Interviewer: The target is a polymerase nucleotidyl transferase domain-containing protein from Actinomycetes. Its site mixes greasy side chains with acids and arginines, so a minibinder must cover the nonpolar parts without stranding charges. How does it manage both?

The target sequence is: MALAVDIAEAIRRIARWAAERDDIAGVLLVGSRARGTARPESDIDVVVLSRDTNRYRDGAWVDELAIAELTGTRPWGAITEYRLVAAGGFEVEINIGHPDWARTDPIDPGTRRVVTEGARIVHDPGGVLAALLHACGRLPGPRS

The starting binder is: MYPILIEKDGEPLALPFSDEEEFERARRILLEEAVSVDEDGVIRLPDGIRVLFTRFFFRGLFRRFLRRR

Co-folded model of the target and the binder:
């Protein structure tokens, strides 16, 4: 059962959940909420980078996250999409893939499009996402 | 798997490739036919066809690909 969780709390819980896990190299908020164009009903869209994506295949981690209920899982190849619906009716799309998604040599065109359309770093313990955003022209250099 | 996103007149298609060499060869061939390539690497072909070569497809990317810039 999902408690009533607003958008900001959902994002904080994702960040906390990610920080407690040694395999997670980064979490990036994307989409309209990262752009600042979100409406109240807009989805939360995140990309989670894990060095061990198999840990997430059964969906049990969604209960531990405690922001919404799992309603669907879709493997797209290198990225697996987990769709969640919160008690407030907003959706959370959590896309989990390997840190290769954020490589900069070269930057994948799909990754570049996601970043340039709007991205905000939620969790970045090793600076992987900062480097990606810098390479895409969306963040000052690593020593800024 | 290496999906290619193709769009014409609002009709999208994702085509999977299992072979990196075929993926890269297809990309090179389409670049020779391109009318233009935008800053994100979206290839525009004749007849309003748009193509994006990505190794990391997901639904959110698909929605962004359909959105014109």
């Amino acid at each position: 059962m999902a408690l009533a969780v607003d958008i900001a709390e959902a994002i904080r819980r994702i960040a906390r959940w990610a920080a407690e896990r040694d395999d997670i190299a980064g979490v990036l908020l994307v989409g309209s909420r990262a752009r600042g164009t979100a409406r109240p009903e807009s989805d939360i869209d995140v990309v989670v980078l894990s060095r061990d994506t198999n840990r997430y295949r059964d969906g049990a981690w969604v209960d531990e996250l405690a922001i919404a209920e799992l309603t669907g899982t879709r493997p797209w190849g290198a990225i697996t999409e987990y769709r969640l619906v919160a008690a407030g009716g907003f959706e959370v799309e959590i896309n989990i893939g390997h840190p290769d998604w954020a490589r900069t040599d070269p930057i994948d065109p799909g990754t570049r499009r996601v970043v340039t359309e709007g991205a905000r770093i939620v969790h970045d313990p090793g600076g992987v996402l900062a480097a990606l955003l810098h390479a895409c022209g969306r963040l000052p250099g690593p020593r800024s | 798997m290496y999906p290619i996103l193709i769009e014409k007149d609002g009709e999208p298609l994702a085509l999977p490739f299992s072979d990196e060499e075929e993926f890269e060869r297809a990309r090179r061939i389409l670049l020779e036919e391109a009318v233009s390539v935008d800053e994100d690497g979206v290839i525009r072909l004749p007849d309003g066809i748009r193509v994006l070569f990505t190794r990391f497809f997901f639904r959110g990317l698909f929605r962004r690909f359909l959105r014109r810039r």

Designer: It lays a phenylalanine-rich loop against the target and follows that with an arginine-rich helix. All structures and binding effects here come from computed predictions, not measurements. Each step is compared with the current lead, initially this starting design.

Interviewer: Begin in the binder's loop, with F56→M.

Designer: Predicted affinity decreases. F56 rests against the target's A78, D100, W101 and D108, while the methionine variant has no reliable pose. A flexible chain probably substitutes poorly for a flat ring here.

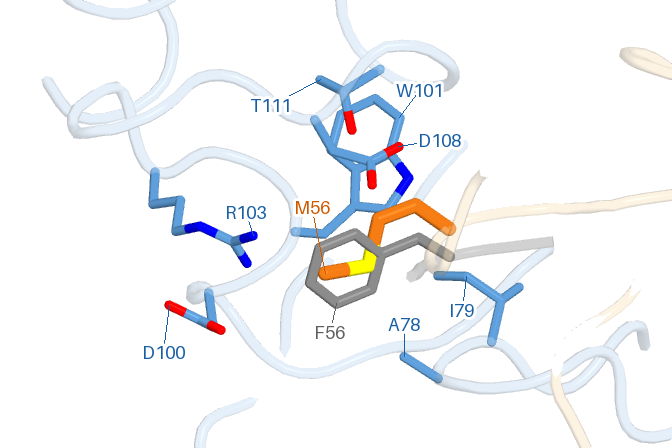
F56→M near target A78, D100, W101 and D108, with the old side chain gray, the new one orange and target residues blue. Here and below, any dashes link polar atoms that lie close in one sampled model; the text goes by what most predictions agree on, which may be fewer bonds.

Interviewer: What about D38→Y together with D40→Y?

Designer: The pair is computed to be unfavorable, and its placement is uncertain. Binder D38 only grazes target R113, but D40 forms a salt bridge with it, touches R112 and hydrogen-bonds to T116. Losing that acid is a plausible cause, though the changes aren't separated.

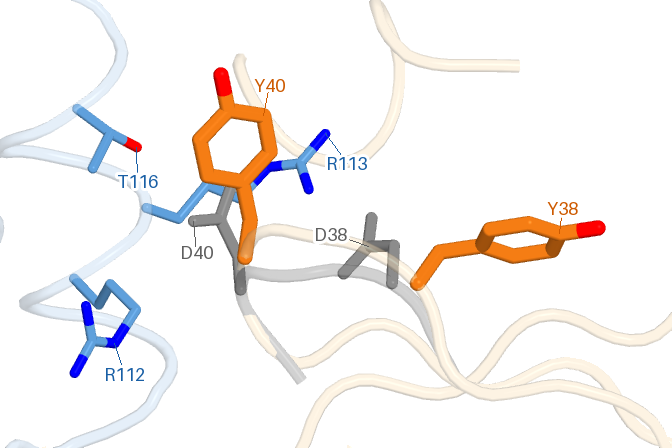
D38→Y and D40→Y near target R112, R113 and T116.

Interviewer: And T54→S, in a binder strand?

Designer: Predicted affinity is about the same, so the lead stays. Serine keeps threonine's hydrogen bond to target D108, suggesting that the methyl group adds little.

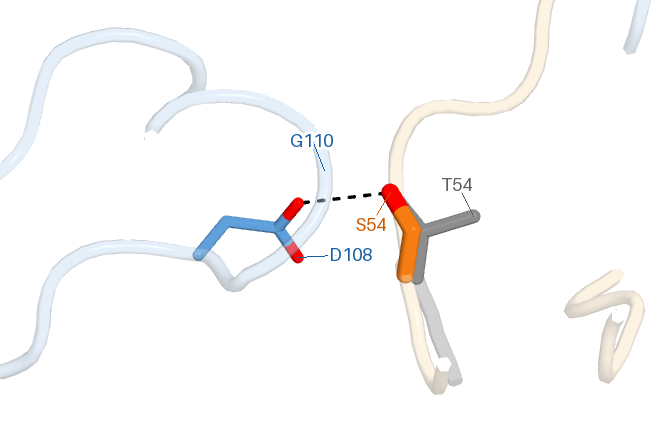
T54→S near target D108 and G110.

Interviewer: In the binder's second helix, what does L61→F do?

Designer: It is predicted to weaken binding. Leucine fits against G110, R113 and V114 on a target helix. With phenylalanine the complex is poorly defined, perhaps because the ring is the wrong shape for that space.

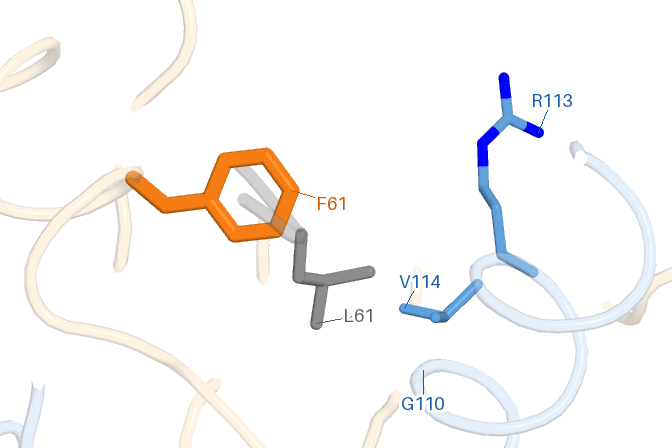
L61→F, overlaid on the earlier design's pose, near target G110, R113 and V114.

Interviewer: And L61→Q?

Designer: This is inferior by the score, again without a dependable pose. Glutamine brings a polar amide to leucine's nonpolar contact. Together, these variants suggest that both shape and hydrophobicity matter.

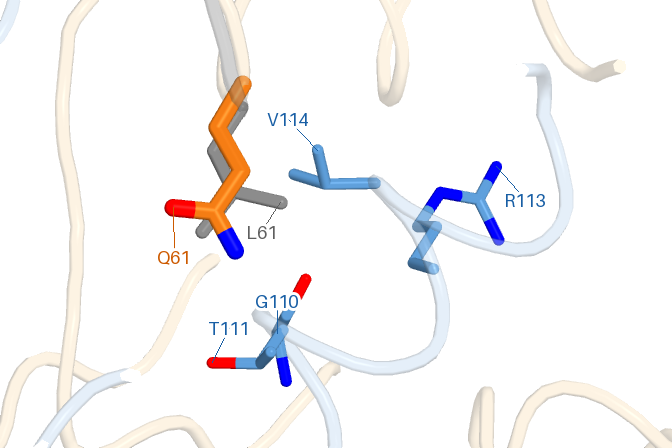
L61→Q near target G110, T111, R113 and V114.

Interviewer: How does T54→Y fare?

Designer: Predicted affinity decreases sharply, and no clear binding arrangement emerges. Tyrosine has a hydroxyl, but at the far end of a ring, where it probably cannot reproduce threonine's bond to target D108.

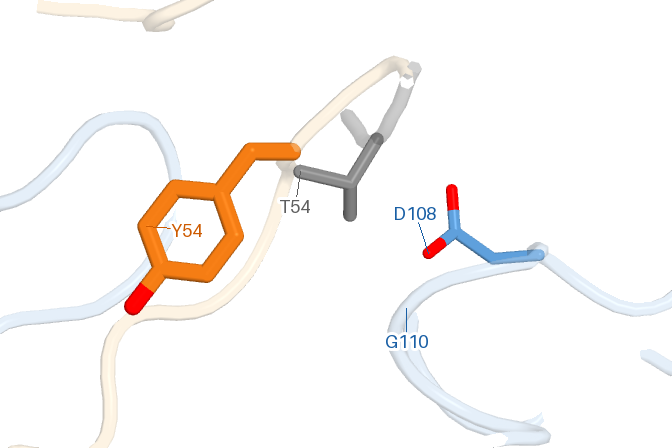
T54→Y near target D108 and G110.

Interviewer: And T54→F?

Designer: It is expected to reduce affinity greatly, with the pose likewise unresolved. Phenylalanine has no hydroxyl to offer target D108. Since serine is tolerated and neither ring is, the position seems to need a small hydrogen-bonding side chain.

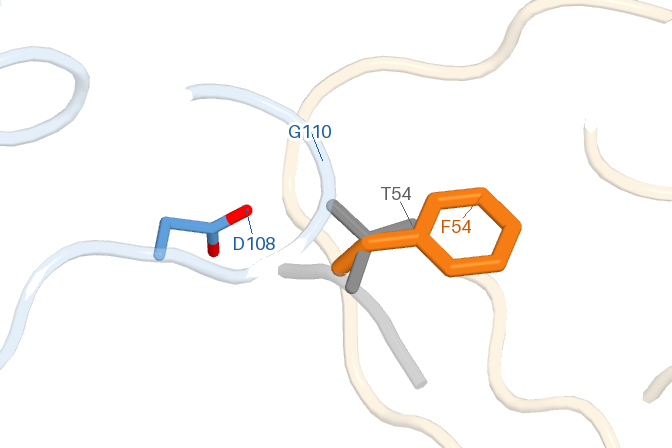
T54→F near target D108 and G110.

Interviewer: What happens with R63→S in the binder's helix?

Designer: The predicted effect is roughly neutral, and the change isn't kept. Arginine forms a salt bridge with target E93, whereas serine makes no lasting contact. The bridge may barely repay the cost of taking its charges out of water.

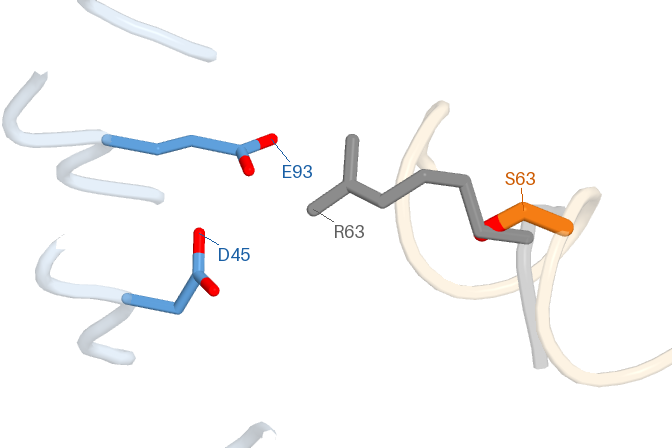
R63→S near target D45 and E93.

Interviewer: Back in the strand, what about L52→F?

Designer: That is computed to be unfavorable. Leucine sits against target P109, and the phenylalanine variant can't be placed with confidence. The larger ring may crowd that contact.

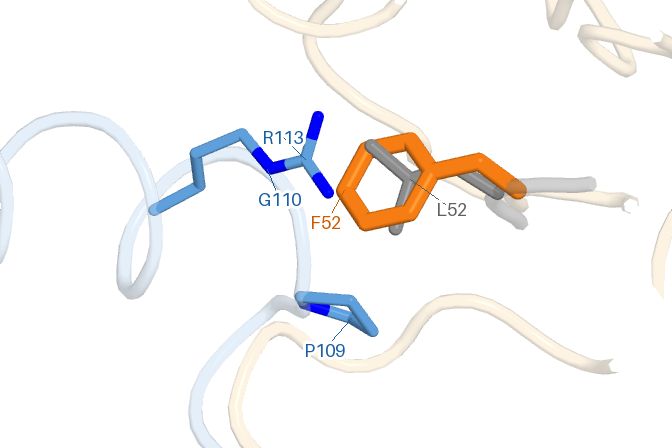
L52→F near target P109, G110 and R113.

Interviewer: Now take G60→Y with R69→Y.

Designer: Predicted affinity hardly moves, so neither is kept. Binder G60 only brushes target E93, whereas Y60 lies against V30, G31, D45 and V114, hydrogen-bonding to R35 and the G31 backbone. Meanwhile, Y69 gives up arginine's salt bridge to target E117 and hydrogen bond to T116, along with its proximity to the like-charged R113 and R138. Binder D40 also loses target R113, and binder R64 loses V114. Gains and losses may cancel.

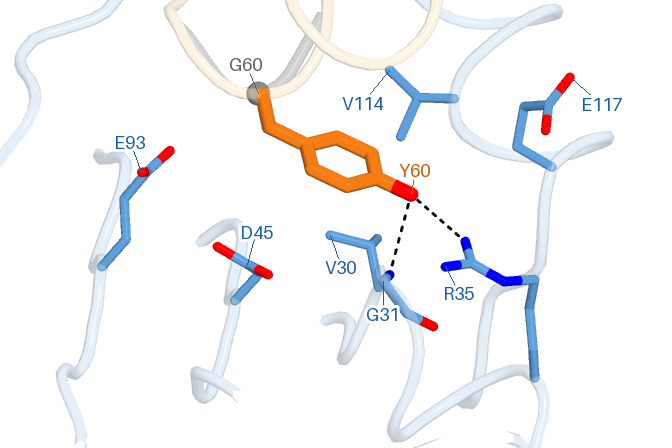
G60→Y near target V30, G31, R35, D45 and V114.

Interviewer: What does F58→Y do in the binder's loop?

Designer: It is expected to reduce affinity. F58 nestles among the target's W76, I79, N95 and V114, and the tyrosine variant has no trustworthy pose. These mostly nonpolar surroundings may lack room or a partner for the hydroxyl.

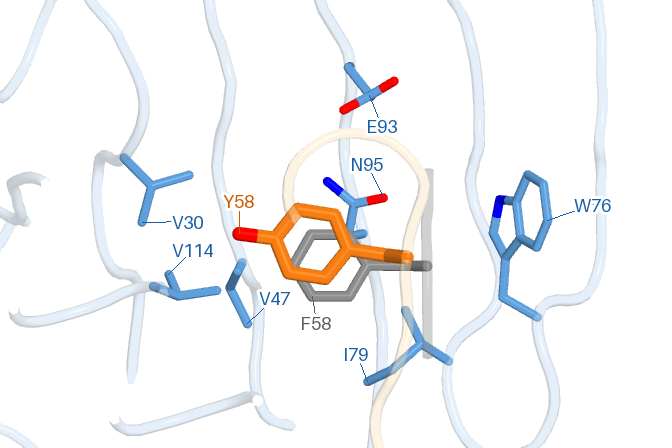
F58→Y near target W76, I79, N95 and V114.

Interviewer: And F56→L?

Designer: Leucine is inferior by the score and leaves the docking uncertain. As with methionine, hydrophobicity alone seems insufficient to replace the ring's broad contact with target W101 and its neighbors.

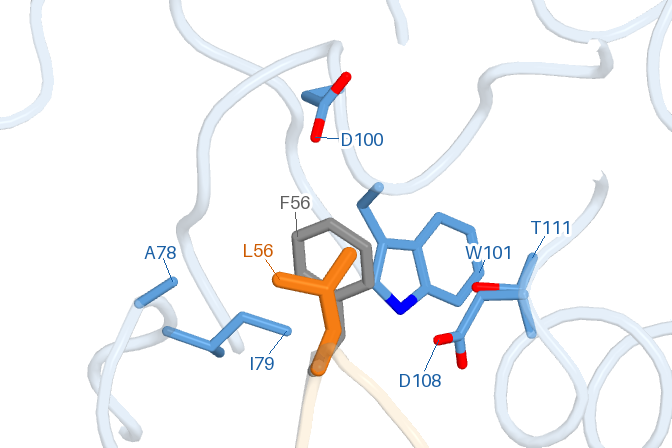
F56→L near target A78, D100, W101 and D108.

Interviewer: What about R64→F in the binder's helix?

Designer: It is predicted to strengthen binding, and becomes the current lead. Arginine sits near the target's positively charged R35. Phenylalanine keeps the contacts with V114 and E117 and the backbone hydrogen bond to R113, and also reaches V30 and G31. Less repulsion and more nonpolar packing probably explain the gain, even though binder F58 loses touch with target W76.

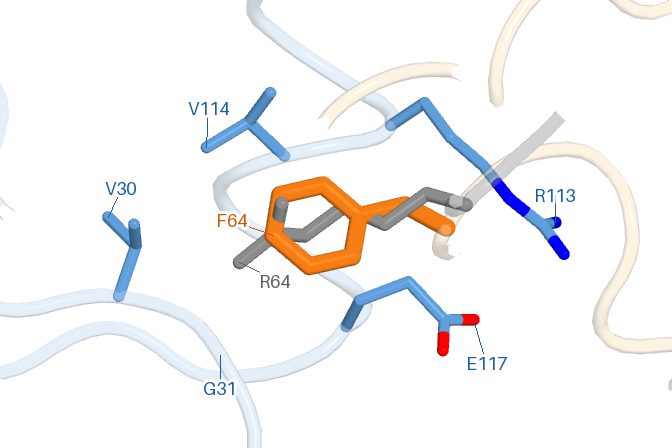
R64→F near target V30, G31, R113, V114 and E117.

Interviewer: On that lead, how does E39→Q fare?

Designer: Predicted affinity is essentially unchanged, and the change is dropped. Binder E39, in a loop, has a backbone hydrogen bond to target R112, which glutamine only skims. Neither that bond nor the charge appears important.

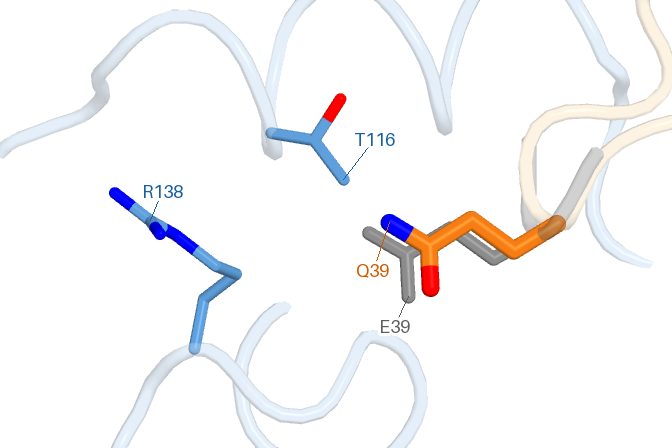
E39→Q with target T116 and R138.

Interviewer: What about P3→F in the binder's first strand?

Designer: Predicted affinity increases substantially, making this the current lead. Proline has no persistent target contact, while phenylalanine leans on target W76. Covering that large aromatic surface is the likely benefit, and freeing the strand of proline may help. The gain comes despite binder E39 losing its hydrogen bond to target R112, and D40 its packing there.

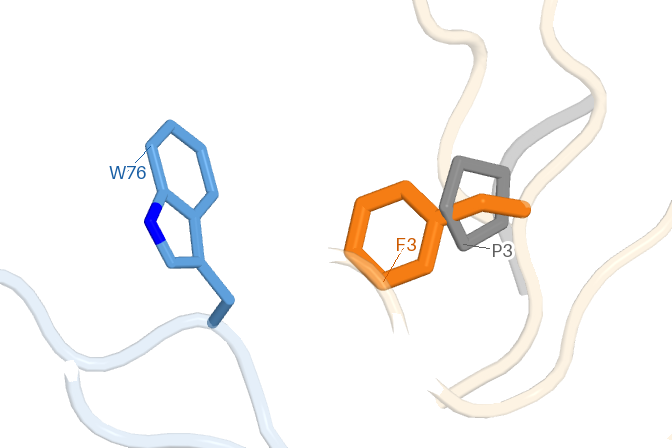
P3→F beside target W76.

Interviewer: With F3 in place, what does E39→Q do?

Designer: It is level with the lead by the score, so E39 stays. Both side chains scarcely reach target R112, which fits a peripheral position. Binder R69 no longer lies near the like-charged target R138, without evident benefit.

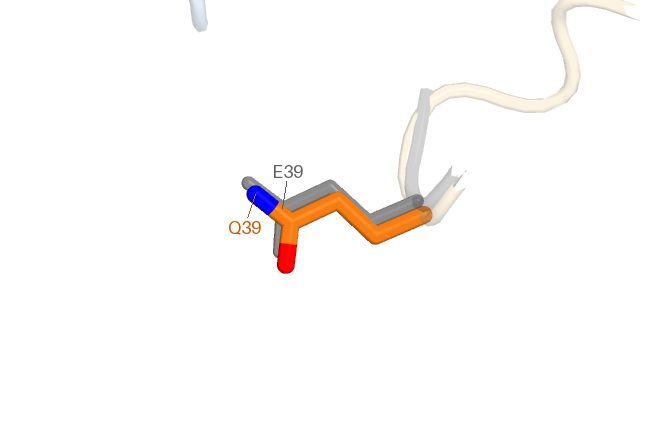
E39→Q, with no target residue close enough to draw.

Interviewer: And F53→G together with R69→K?

Designer: The combination is computed to be strongly unfavorable, with no convincing pose. Binder F53 makes only glancing contact with target D108, P109 and G110, but glycine could loosen the strand carrying L52 and T54. Lysine keeps R69's charge, yet may not reproduce its bonds to target T116 and E117. Neither change can be blamed alone.

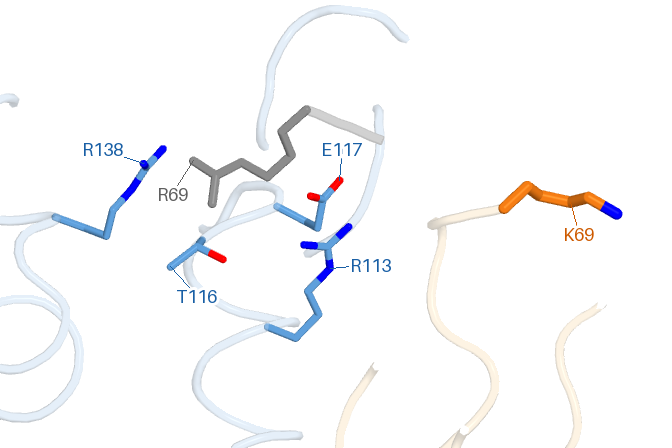
R69→K, overlaid on the earlier design's pose, near target R113, T116, E117 and R138.

Interviewer: What about I43→V and I49→V, in the binder's strands?

Designer: Together they are expected to enhance affinity, and both enter the current lead. Neither position holds a contact with the target before or after, although binder D40 regains its packing against target R112. The binder may settle differently with smaller side chains, but the contacts don't establish why, or which change matters.

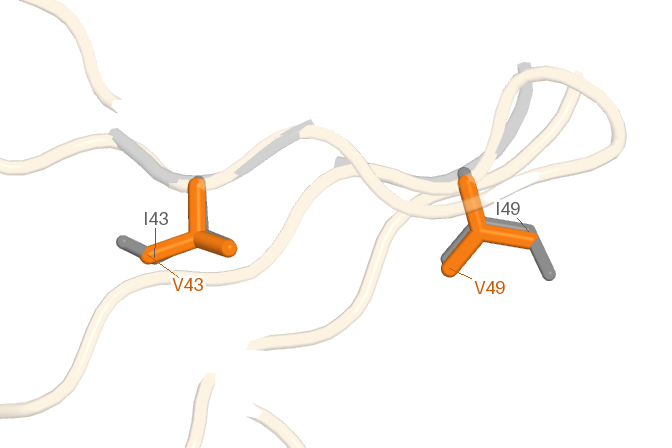
I43→V and I49→V, with no target residue close enough to draw.

Interviewer: And F58→V?

Designer: It is predicted to weaken binding markedly, so F58 stays. The ring touches target I79, N95 and V114, while valine reaches only N95, probably leaving a gap. Binder D40 also loses its packing on target R113 and T116 and its hydrogen bond to T116. Added contacts from binder M1 to target G77 and from L61 to V114 apparently don't compensate.

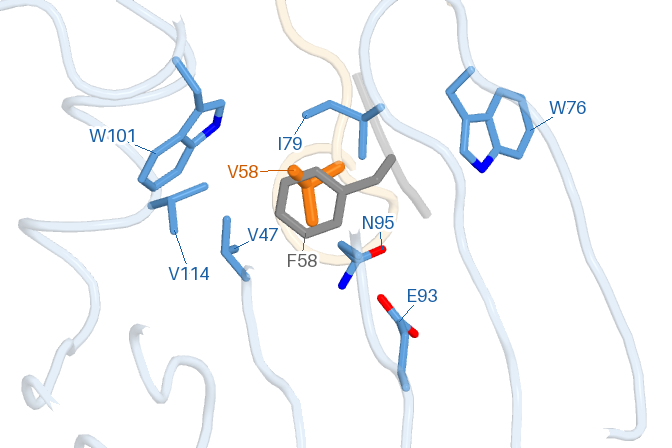
F58→V near target W76, I79, N95 and V114.

Interviewer: Which design comes out best overall?

Designer: The one carrying P3→F, I43→V, I49→V and R64→F. It is far superior to the start by the score, and its interface is confidently predicted.

Its sequence is: MYFILIEKDGEPLALPFSDEEEFERARRILLEEAVSVDEDGVVRLPDGVRVLFTRFFFRGLFRFFLRRR

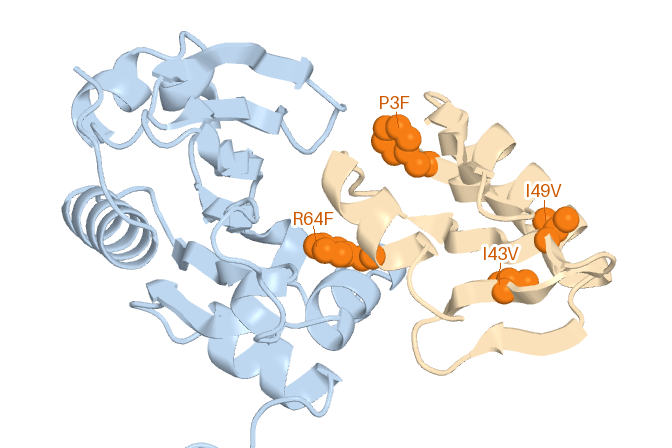
The final complex, with the target pale blue, the binder pale orange and side chains that differ from the start as orange spheres.

Interviewer: So what does this target want from a binder?

Designer: The predictions favor phenylalanines at well-matched spots: binder F3 on target W76, F56 against A78 and W101, F58 against I79 and V114, and F64 over V30 and G31. They favor leucine at binder positions 52 and 61, against the target's P109 to R113 stretch, and a small hydroxyl side chain at 54 for target D108. Binder D40, paired with target R113, looks worth keeping, as does the valine pair at 43 and 49, though the evidence for each comes from paired changes. The charges at binder positions 39 and 63 seem dispensable.

The predictions disfavor aromatic rings at binder positions 52, 54 and 61, a polar amide at 61, nonaromatic replacements at 56, and either shrinking F58 or giving it a hydroxyl. At 64, near target R35, they prefer a nonpolar ring to another positive charge.